Scientist: The target is a MerR family transcriptional regulator from Micrococcales.

Target sequence: MEPTDDREGTMHIGAVAERTALSLRTLRHYDEIGLVSPSERSSGGFRLYTEADVERILLIRRMKPLDYSLQQMRELLEVTDAISGPGSSDAARDRLREFAQEAAERREALERKVAMADEFLARLRELTGPDGG

Starting antibody Fv: VH: EVQLQESGPGLVQPSQSLSITCTVSGFSLKYHNIHWVRQSPGKGLEWLGVIYADGDTKYNAAFISRLSISKDNSKSQVFFKMNSLQTNDTAIYFCVRKSFALDDNSYWGQGTLVTVSA VL: DVLMTQTPLSLPVSLGDQASISCRSSQTLPTISGYIYLEWYLQKPGQSPKLLIYKVSNRASGVPDRFSGSGSGTDFTLKISRVEAADLGVYYCFQSLDYPNTFGGGTKLEIK

Structure prediction before any mutation:
Amino acid sequence: MEPTDDREGTMHIGAVAERTALSLRTLRHYDEIGLVSPSERSSGGFRLYTEADVERILLIRRMKPLDYSLQQMRELLEVTDAISGPGSSDAARDRLREFAQEAAERREALERKVAMADEFLARLRELTGPDGG
Amino acid sequence: EVQLQESGPGLVQPSQSLSITCTVSGFSLKYHNIHWVRQSPGKGLEWLGVIYADGDTKYNAAFISRLSISKDNSKSQVFFKMNSLQTNDTAIYFCVRKSFALDDNSYWGQGTLVTVSA
Amino acid sequence: DVLMTQTPLSLPVSLGDQASISCRSSQTLPTISGYIYLEWYLQKPGQSPKLLIYKVSNRASGVPDRFSGSGSGTDFTLKISRVEAADLGVYYCFQSLDYPNTFGGGTKLEIK
Repeated sequence: MEPTDDREGTMHIGAVAERTALSLRTLRHYDEIGLVSPSERSSGGFRLYTEADVERILLIRRMKPLDYSLQQMRELLEVTDAISGPGSSDAARDRLREFAQEAAERREALERKVAMADEFLARLRELTGPDGG
Repeated sequence: EVQLQESGPGLVQPSQSLSITCTVSGFSLKYHNIHWVRQSPGKGLEWLGVIYADGDTKYNAAFISRLSISKDNSKSQVFFKMNSLQTNDTAIYFCVRKSFALDDNSYWGQGTLVTVSA
Repeated sequence: DVLMTQTPLSLPVSLGDQASISCRSSQTLPTISGYIYLEWYLQKPGQSPKLLIYKVSNRASGVPDRFSGSGSGTDFTLKISRVEAADLGVYYCFQSLDYPNTFGGGTKLEIK
């Protein structure tokens, strides 16, 4: 069967790997540890991921450059689920706000690293200038 | 390193207002919430309220009618104001940066003693 | 408001003993995804409280492994496997998710 043969927006793990640029091993690991599990199974027992599952995986992928741990990734997903589900709470919204604040701080730290790298490259260009400069 | 330091008046007369300044260093108030806690002989440790990084506030309902928290990110200062003090408001007042949920320490100021006495 | 009740109020020990401190909440503590936001602090005389344990059982940075936390529902415990002089002071539990956040009344760990 095609990975997306049921027209309900599900896909097999191979299609998810292509779409997310993650290895099959990584996707299986996310399932094994309960970080992101496929929402459905085919009649043959294959993992079937929904668009919502893929969005969760893509969210996790965006956290990697900010140096978040797997445990922190799990908490973010759990907080977003708590907000989307019945009986959403002020506590879950406050936690999401804290994640957003932390992500903004980590992004600013990356900007400083980029600026430092730019200064270094500029110095290297001076040292290797066209005329021996 | 993360540091918080409270500066307050020491002695306050009943019915007067209390103003405490929390000065922070080693981090930006733009990205962190600051909580206020007091410690008194009669009530122990009490959570008073929080100012969020974005400037929003939440207060303990027991204090909401007389408490306001504000800040100036550019000065790295959080301002605590409480009106209509009584003798049972005598306490050590702390500003606190609580850890993000997963891994870190809470950071507390050393506290400032406020005595409410005629 | 969630009331946090600590027992005992005072806990005399000999150095090297095990100590156990109880904290009970007036209602099941709120969770995010099954995590309970229950913390333990130690306050030594003239100092601010220092975090020991967060989320029931996780040691804060630099806290020795002789400190352990456990519990669920409404009942939580802090254990110290071999009390040292540096462990003396007042211990507080704290629920840090529901507003107002609330502290226990404290347990003074002191030498017999």

Colleague: All structures and binding changes here are computed predictions, not measurements.

Scientist: Numbering each chain sequentially, what happens with heavy Tyr31→Ile, Asp54→Met, Phe100→Gly and Leu102→Asp?

Colleague: Predicted binding is reduced. In the parent sequence, heavy Tyr31 hydrogen-bonds to target Glu108, Asp54 grazes target Arg97, Phe100 rests against target Glu98, Phe99 and Glu102, and Leu102 against target Gln71, Gln72 and Glu75. The variant cannot be placed reliably, so its contacts are unknown. Removing rings and adding an acid near glutamates could both hurt.

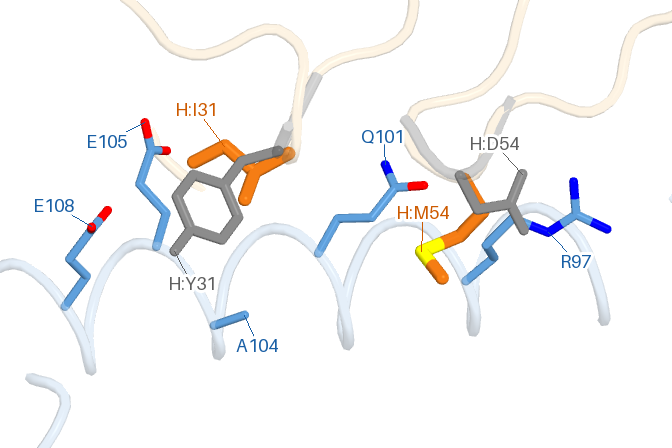
Heavy Tyr31→Ile and Asp54→Met overlaid on the parent pose near target Arg97, Gln101 and Glu108, with old side chains gray, new ones orange and target residues blue. Each close-up shows one of several predicted models, with close polar atoms joined by dashes; the text follows the consensus of the predictions, so the two can differ.

Scientist: What about heavy Tyr31→Asn, His32→Asn and Ala53→Tyr, with light Ser33→His?

Colleague: This variant is a poorer predicted binder. Heavy Tyr31 normally lies along target Ala104, Glu105 and Glu108, and heavy His32 hydrogen-bonds to that Glu105. Heavy Ala53 touches target Gln101, and light Ser33 target Glu78. Shortening the first pair and enlarging the second may spoil the fit, but no dependable pose shows it.

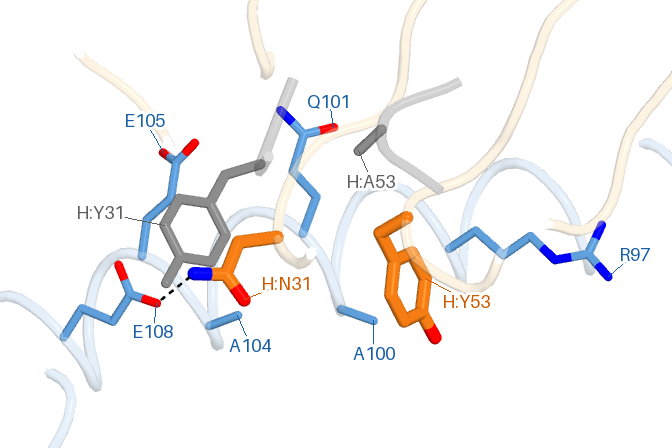
Heavy Tyr31→Asn and Ala53→Tyr near target Gln101, Ala104, Glu105 and Glu108.

Scientist: And light Ile32→Arg alone, in CDR-L1?

Colleague: The predicted effect is negative. The isoleucine sits against target Val79 and Arg95. The new pose is uncertain, but arginine plausibly gives up a hydrophobic contact while bringing like charges together.

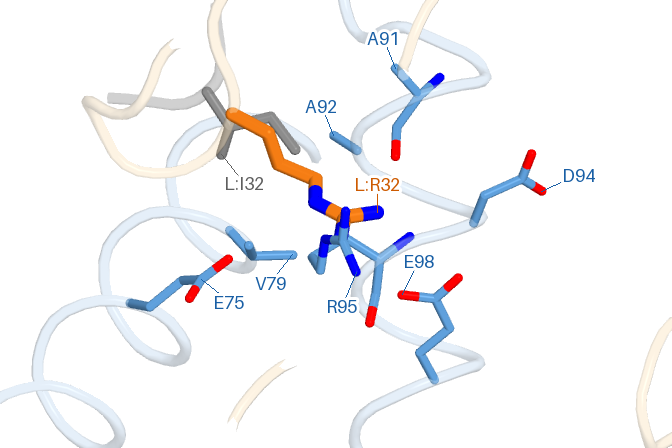
Light Ile32→Arg overlaid on the parent pose near target Val79 and Arg95.

Scientist: Take heavy Phe100→Tyr with light Ser33→Lys, Tyr37→Asp and Leu97→Trp.

Colleague: It is predicted to bind worse, with no trustworthy placement. Besides altering the contacts of heavy Phe100 and light Ser33, it replaces light Leu97, beside target Ala91, and light Tyr37, which hydrogen-bonds to target Glu75. Aspartate might repel that glutamate, though no mutation is isolated.

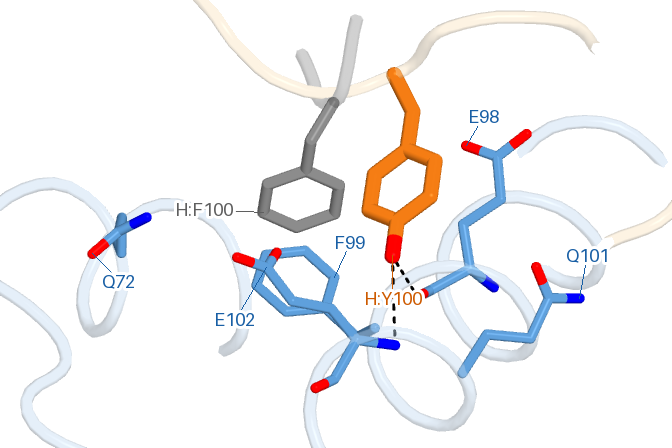
Heavy Phe100→Tyr near target Glu98, Phe99 and Glu102.

Scientist: What does heavy Phe100→Arg do, in CDR-H3?

Colleague: Predicted binding is greatly improved. Where phenylalanine only leans on a largely acidic patch, arginine forms salt bridges with target Asp94 and Glu98, plus hydrogen bonds involving the backbone with target Arg95 and Glu98. Complementary charge probably explains the gain. This becomes the parent sequence.

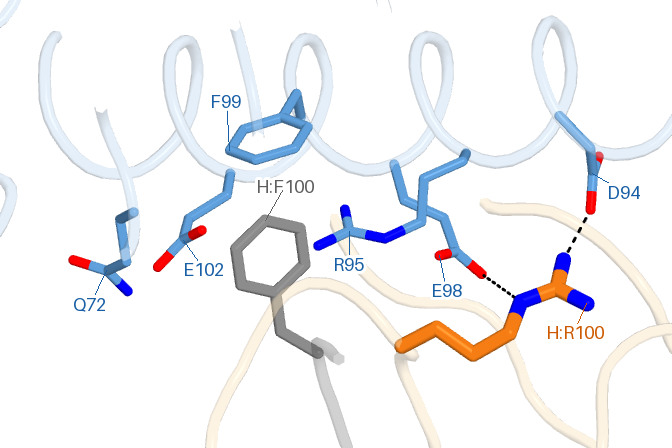
Heavy Phe100→Arg near target Asp94, Arg95, Glu98 and Phe99.

Scientist: How about heavy His32→Arg, in CDR-H1?

Colleague: The predicted effect is negative. The hydrogen bond to target Glu105 becomes a salt bridge, and light Tyr35 gains a hydrogen bond to target Gln71. However, heavy Arg100 shifts toward target Glu102 and Glu105, losing its bridge to target Asp94 and its backbone hydrogen bonds. Those losses may outweigh the gains here, and the parent sequence stays.

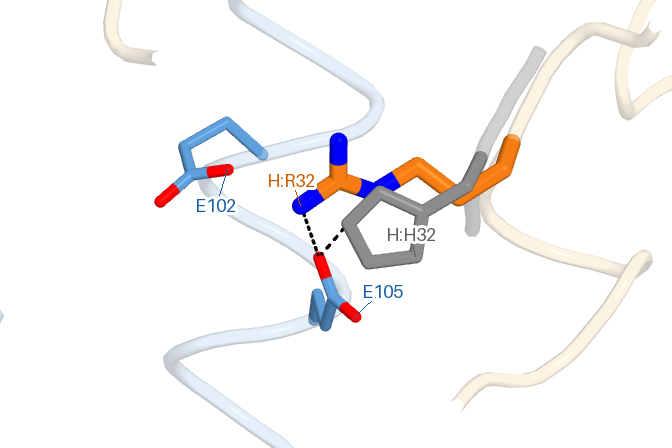
Heavy His32→Arg near target Glu102 and Glu105.

Scientist: Consider heavy His32→Tyr, Tyr52→Trp, Arg100→Phe and Leu102→Val.

Colleague: Predicted binding is sharply reduced, and the pose is unresolved. In the parent sequence, heavy His32 and Tyr52 hydrogen-bond to target Glu105 and Asp94 respectively, and heavy Leu102 touches target Glu102. Reverting heavy Arg100 removes its charge and is the likeliest cause, given its earlier effect alone.

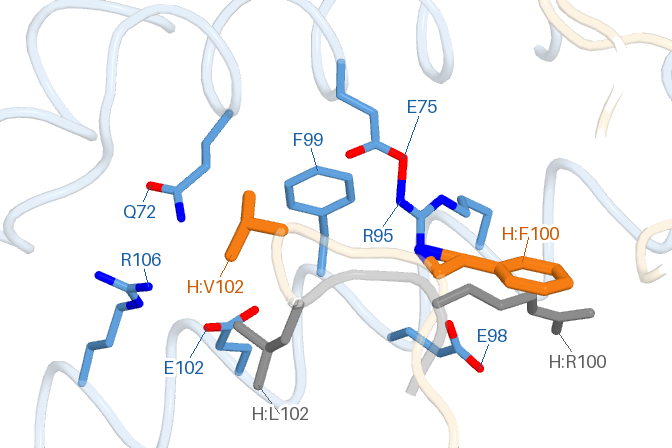
Heavy Arg100→Phe and Leu102→Val near target Glu98, Phe99 and Glu102.

Scientist: And heavy His32→Arg, Tyr52→Trp and Leu102→Phe, with light Gly34→Ser?

Colleague: That is a better predicted binder, and the new parent sequence. Heavy Trp52 lacks tyrosine's hydrogen bond to target Asp94, but extends its contact beyond target Asp94 and Arg97 to Glu98 and Gln101. Heavy Phe102 trades contact with target Glu102 for a backbone hydrogen bond with target Gln72. Light Ser34 brushes target Glu78, where glycine has no stable contact.

Heavy Arg32 and Arg100 both pair with target Glu105, the latter giving up its bridges to target Asp94 and Glu98. Since heavy His32→Arg alone is unfavorable, the accompanying mutations seem to matter, but none can take sole credit.

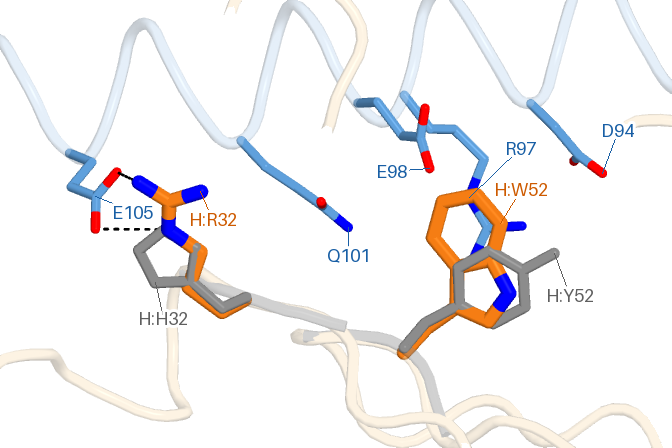
Heavy Tyr52→Trp and His32→Arg near target Asp94, Arg97, Glu98, Gln101 and Glu105.

Scientist: What comes of light Leu97→Met, in CDR-L3?

Colleague: Predicted binding is essentially unchanged. Methionine meets target Ala91 more lightly than leucine does, while light Tyr99 gains a hydrogen bond to target Asp94. These may offset each other. Leucine stays.

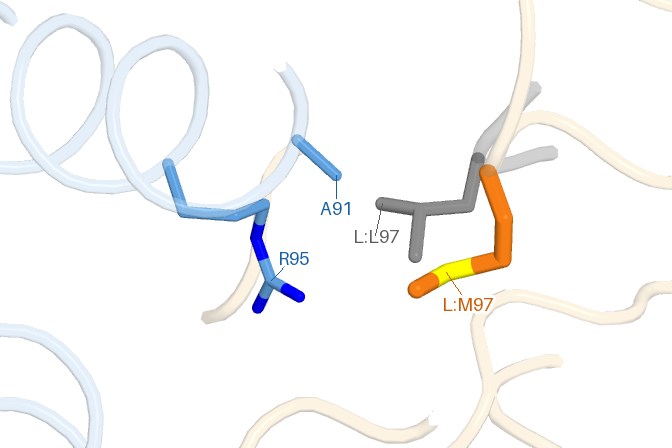
Light Leu97→Met near target Ala91 and Arg95.

Scientist: And light Lys55→Arg, in CDR-L2?

Colleague: The predicted effect is neutral. Either residue forms a salt bridge with target Glu75, so the shared charge seems to suffice. Lysine is kept.

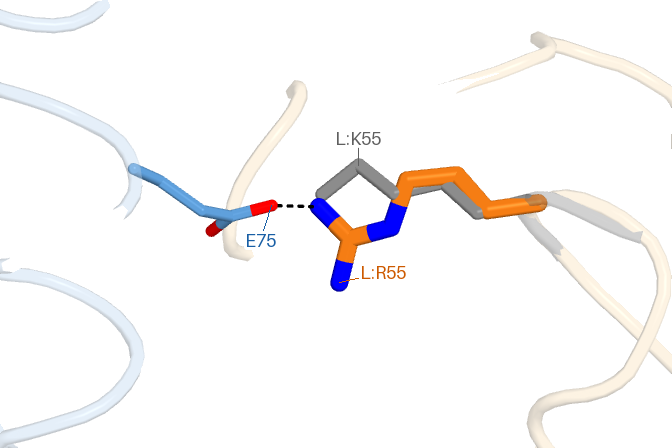
Light Lys55→Arg beside target Glu75.

Scientist: What about heavy Trp52→Gln, in CDR-H2?

Colleague: The variant is predicted to bind worse. Glutamine makes no lasting contact with the stretch tryptophan covers. Heavy Asn33 also loses its hydrogen bond to target Gln101, and heavy Asp54 and Asp56 their salt bridges to target Arg97. The broad ring apparently helps hold its neighbors in position.

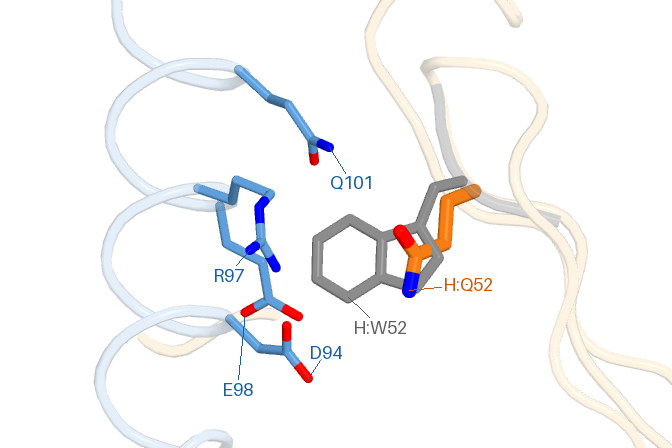
Heavy Trp52→Gln near target Asp94, Arg97, Glu98 and Gln101.

Scientist: Suppose heavy Trp52→Gln comes with heavy Tyr31→Arg and light Ile32→Glu and Tyr37→Gln.

Colleague: It is a much poorer predicted binder, and the pose moves. Heavy Arg31 bridges to target Glu105 but loses tyrosine's contacts with target Ala104 and Glu108, while heavy Arg32 loses its own bridge. Heavy Gln52 now hydrogen-bonds to target Asp94 and touches Arg97, covering less than tryptophan. Light Glu32 leaves isoleucine's site at target Val79, Ala91, Ala92 and Arg95, and light Gln37 loses hold of target Glu75 and Arg95. The new polar contacts apparently cannot replace so much close packing.

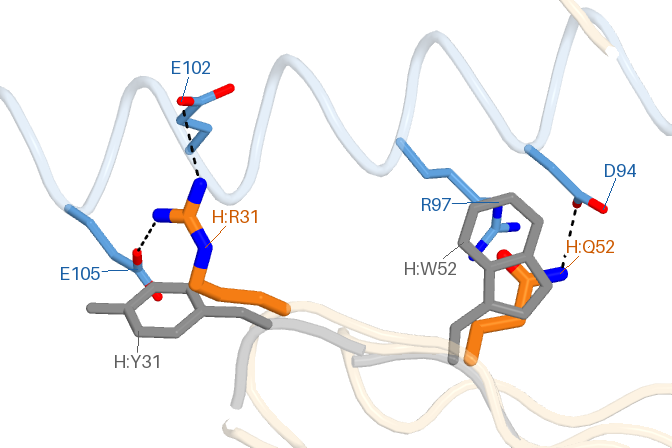
Heavy Tyr31→Arg and Trp52→Gln near target Asp94, Arg97 and Glu105, with the parent binder overlaid on the variant's pose.

Scientist: How does heavy Asp54→Asn fare?

Colleague: Predicted binding stays about level. The salt bridge to target Arg97 becomes a hydrogen bond, and heavy Trp52 loses contact with target Gln101. The charge looks dispensable, perhaps because heavy Asp56 also pairs with that arginine. Aspartate remains.

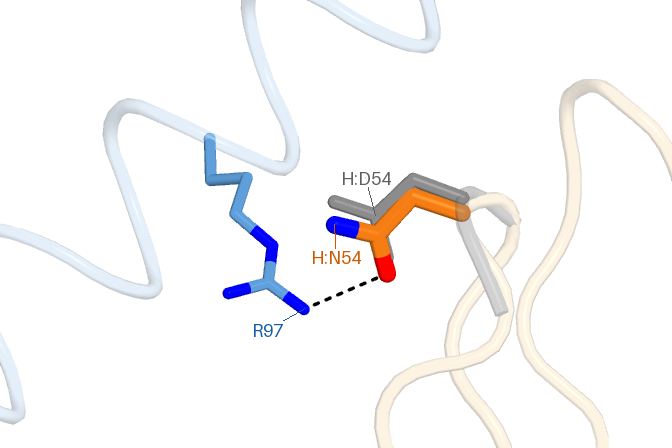
Heavy Asp54→Asn beside target Arg97.

Scientist: Take heavy Arg32→Tyr, Arg100→Gly and Phe102→Val, with light Tyr35→Asn.

Colleague: The predicted effect is strongly negative, and no credible pose emerges. Both arginines that pair with target Glu105 are gone. So are heavy Phe102, near target Gln72, and light Tyr35, which lies against target Glu75 and hydrogen-bonds to Glu78. Losing positive charge probably contributes, though the mutations cannot be separated.

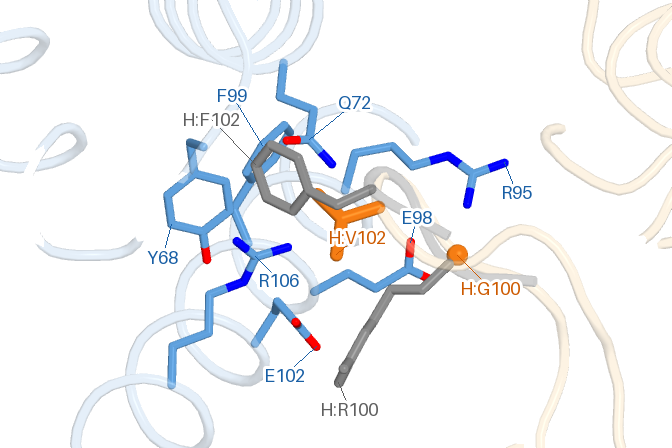
Heavy Phe102→Val and Arg100→Gly near target Gln72, Glu98 and Glu102.

Scientist: And heavy Phe102→Leu?

Colleague: Predicted binding is practically unchanged. Leucine rests against target Gln72 in place of the backbone hydrogen bond. This suggests phenylalanine contributes little to the earlier combined gain, but the parent sequence retains it.

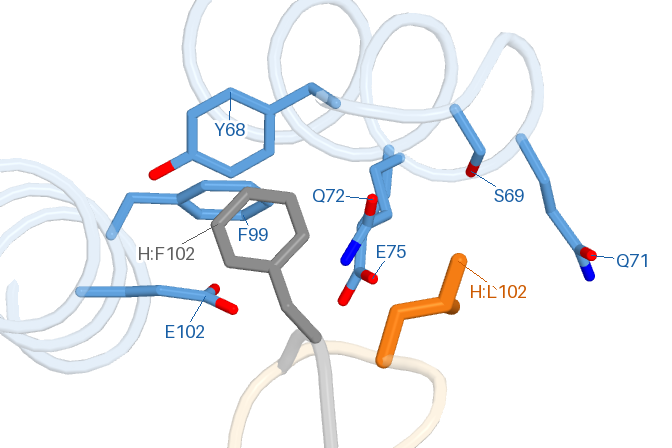
Heavy Phe102→Leu near target Gln71, Gln72 and Glu75.

Scientist: Which design comes out best overall?

Colleague: The one carrying heavy His32→Arg, Tyr52→Trp, Phe100→Arg and Leu102→Phe, with light Gly34→Ser. It is predicted to bind far better than the start, with moderate confidence in the modelled interface.

Its sequence: VH: EVQLQESGPGLVQPSQSLSITCTVSGFSLKYRNIHWVRQSPGKGLEWLGVIWADGDTKYNAAFISRLSISKDNSKSQVFFKMNSLQTNDTAIYFCVRKSRAFDDNSYWGQGTLVTVSA VL: DVLMTQTPLSLPVSLGDQASISCRSSQTLPTISSYIYLEWYLQKPGQSPKLLIYKVSNRASGVPDRFSGSGSGTDFTLKISRVEAADLGVYYCFQSLDYPNTFGGGTKLEIK

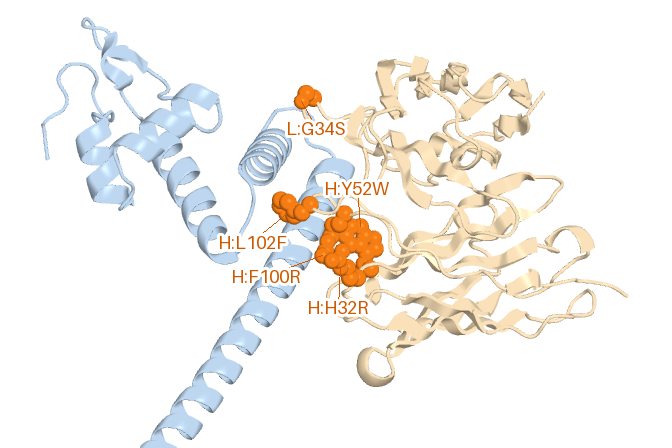
The final complex, with the target pale blue, the binder pale orange and side chains that differ from the start as orange spheres.

Scientist: So what does this target want from a binder?

Colleague: The predictions favor positive charge placed carefully against its acidic helical surface, above all arginine at heavy 100. Arginine at heavy 32 features in the best design but is unfavorable when introduced alone. They also favor a broad ring at heavy 52, across target Asp94 to Gln101, and hydrophobic isoleucine at light 32, by target Val79. Tyrosines at heavy 31 and light 35 and 37 combine packing with hydrogen bonds to target glutamates, although they are only replaced within combinations.

There is room for lysine or arginine at light 55, leucine or methionine at light 97, aspartate or asparagine at heavy 54, and phenylalanine or leucine at heavy 102. The predictions argue against removing the charge at heavy 100, putting a charge at light 32, or trading the interface's aromatic rings for smaller polar side chains.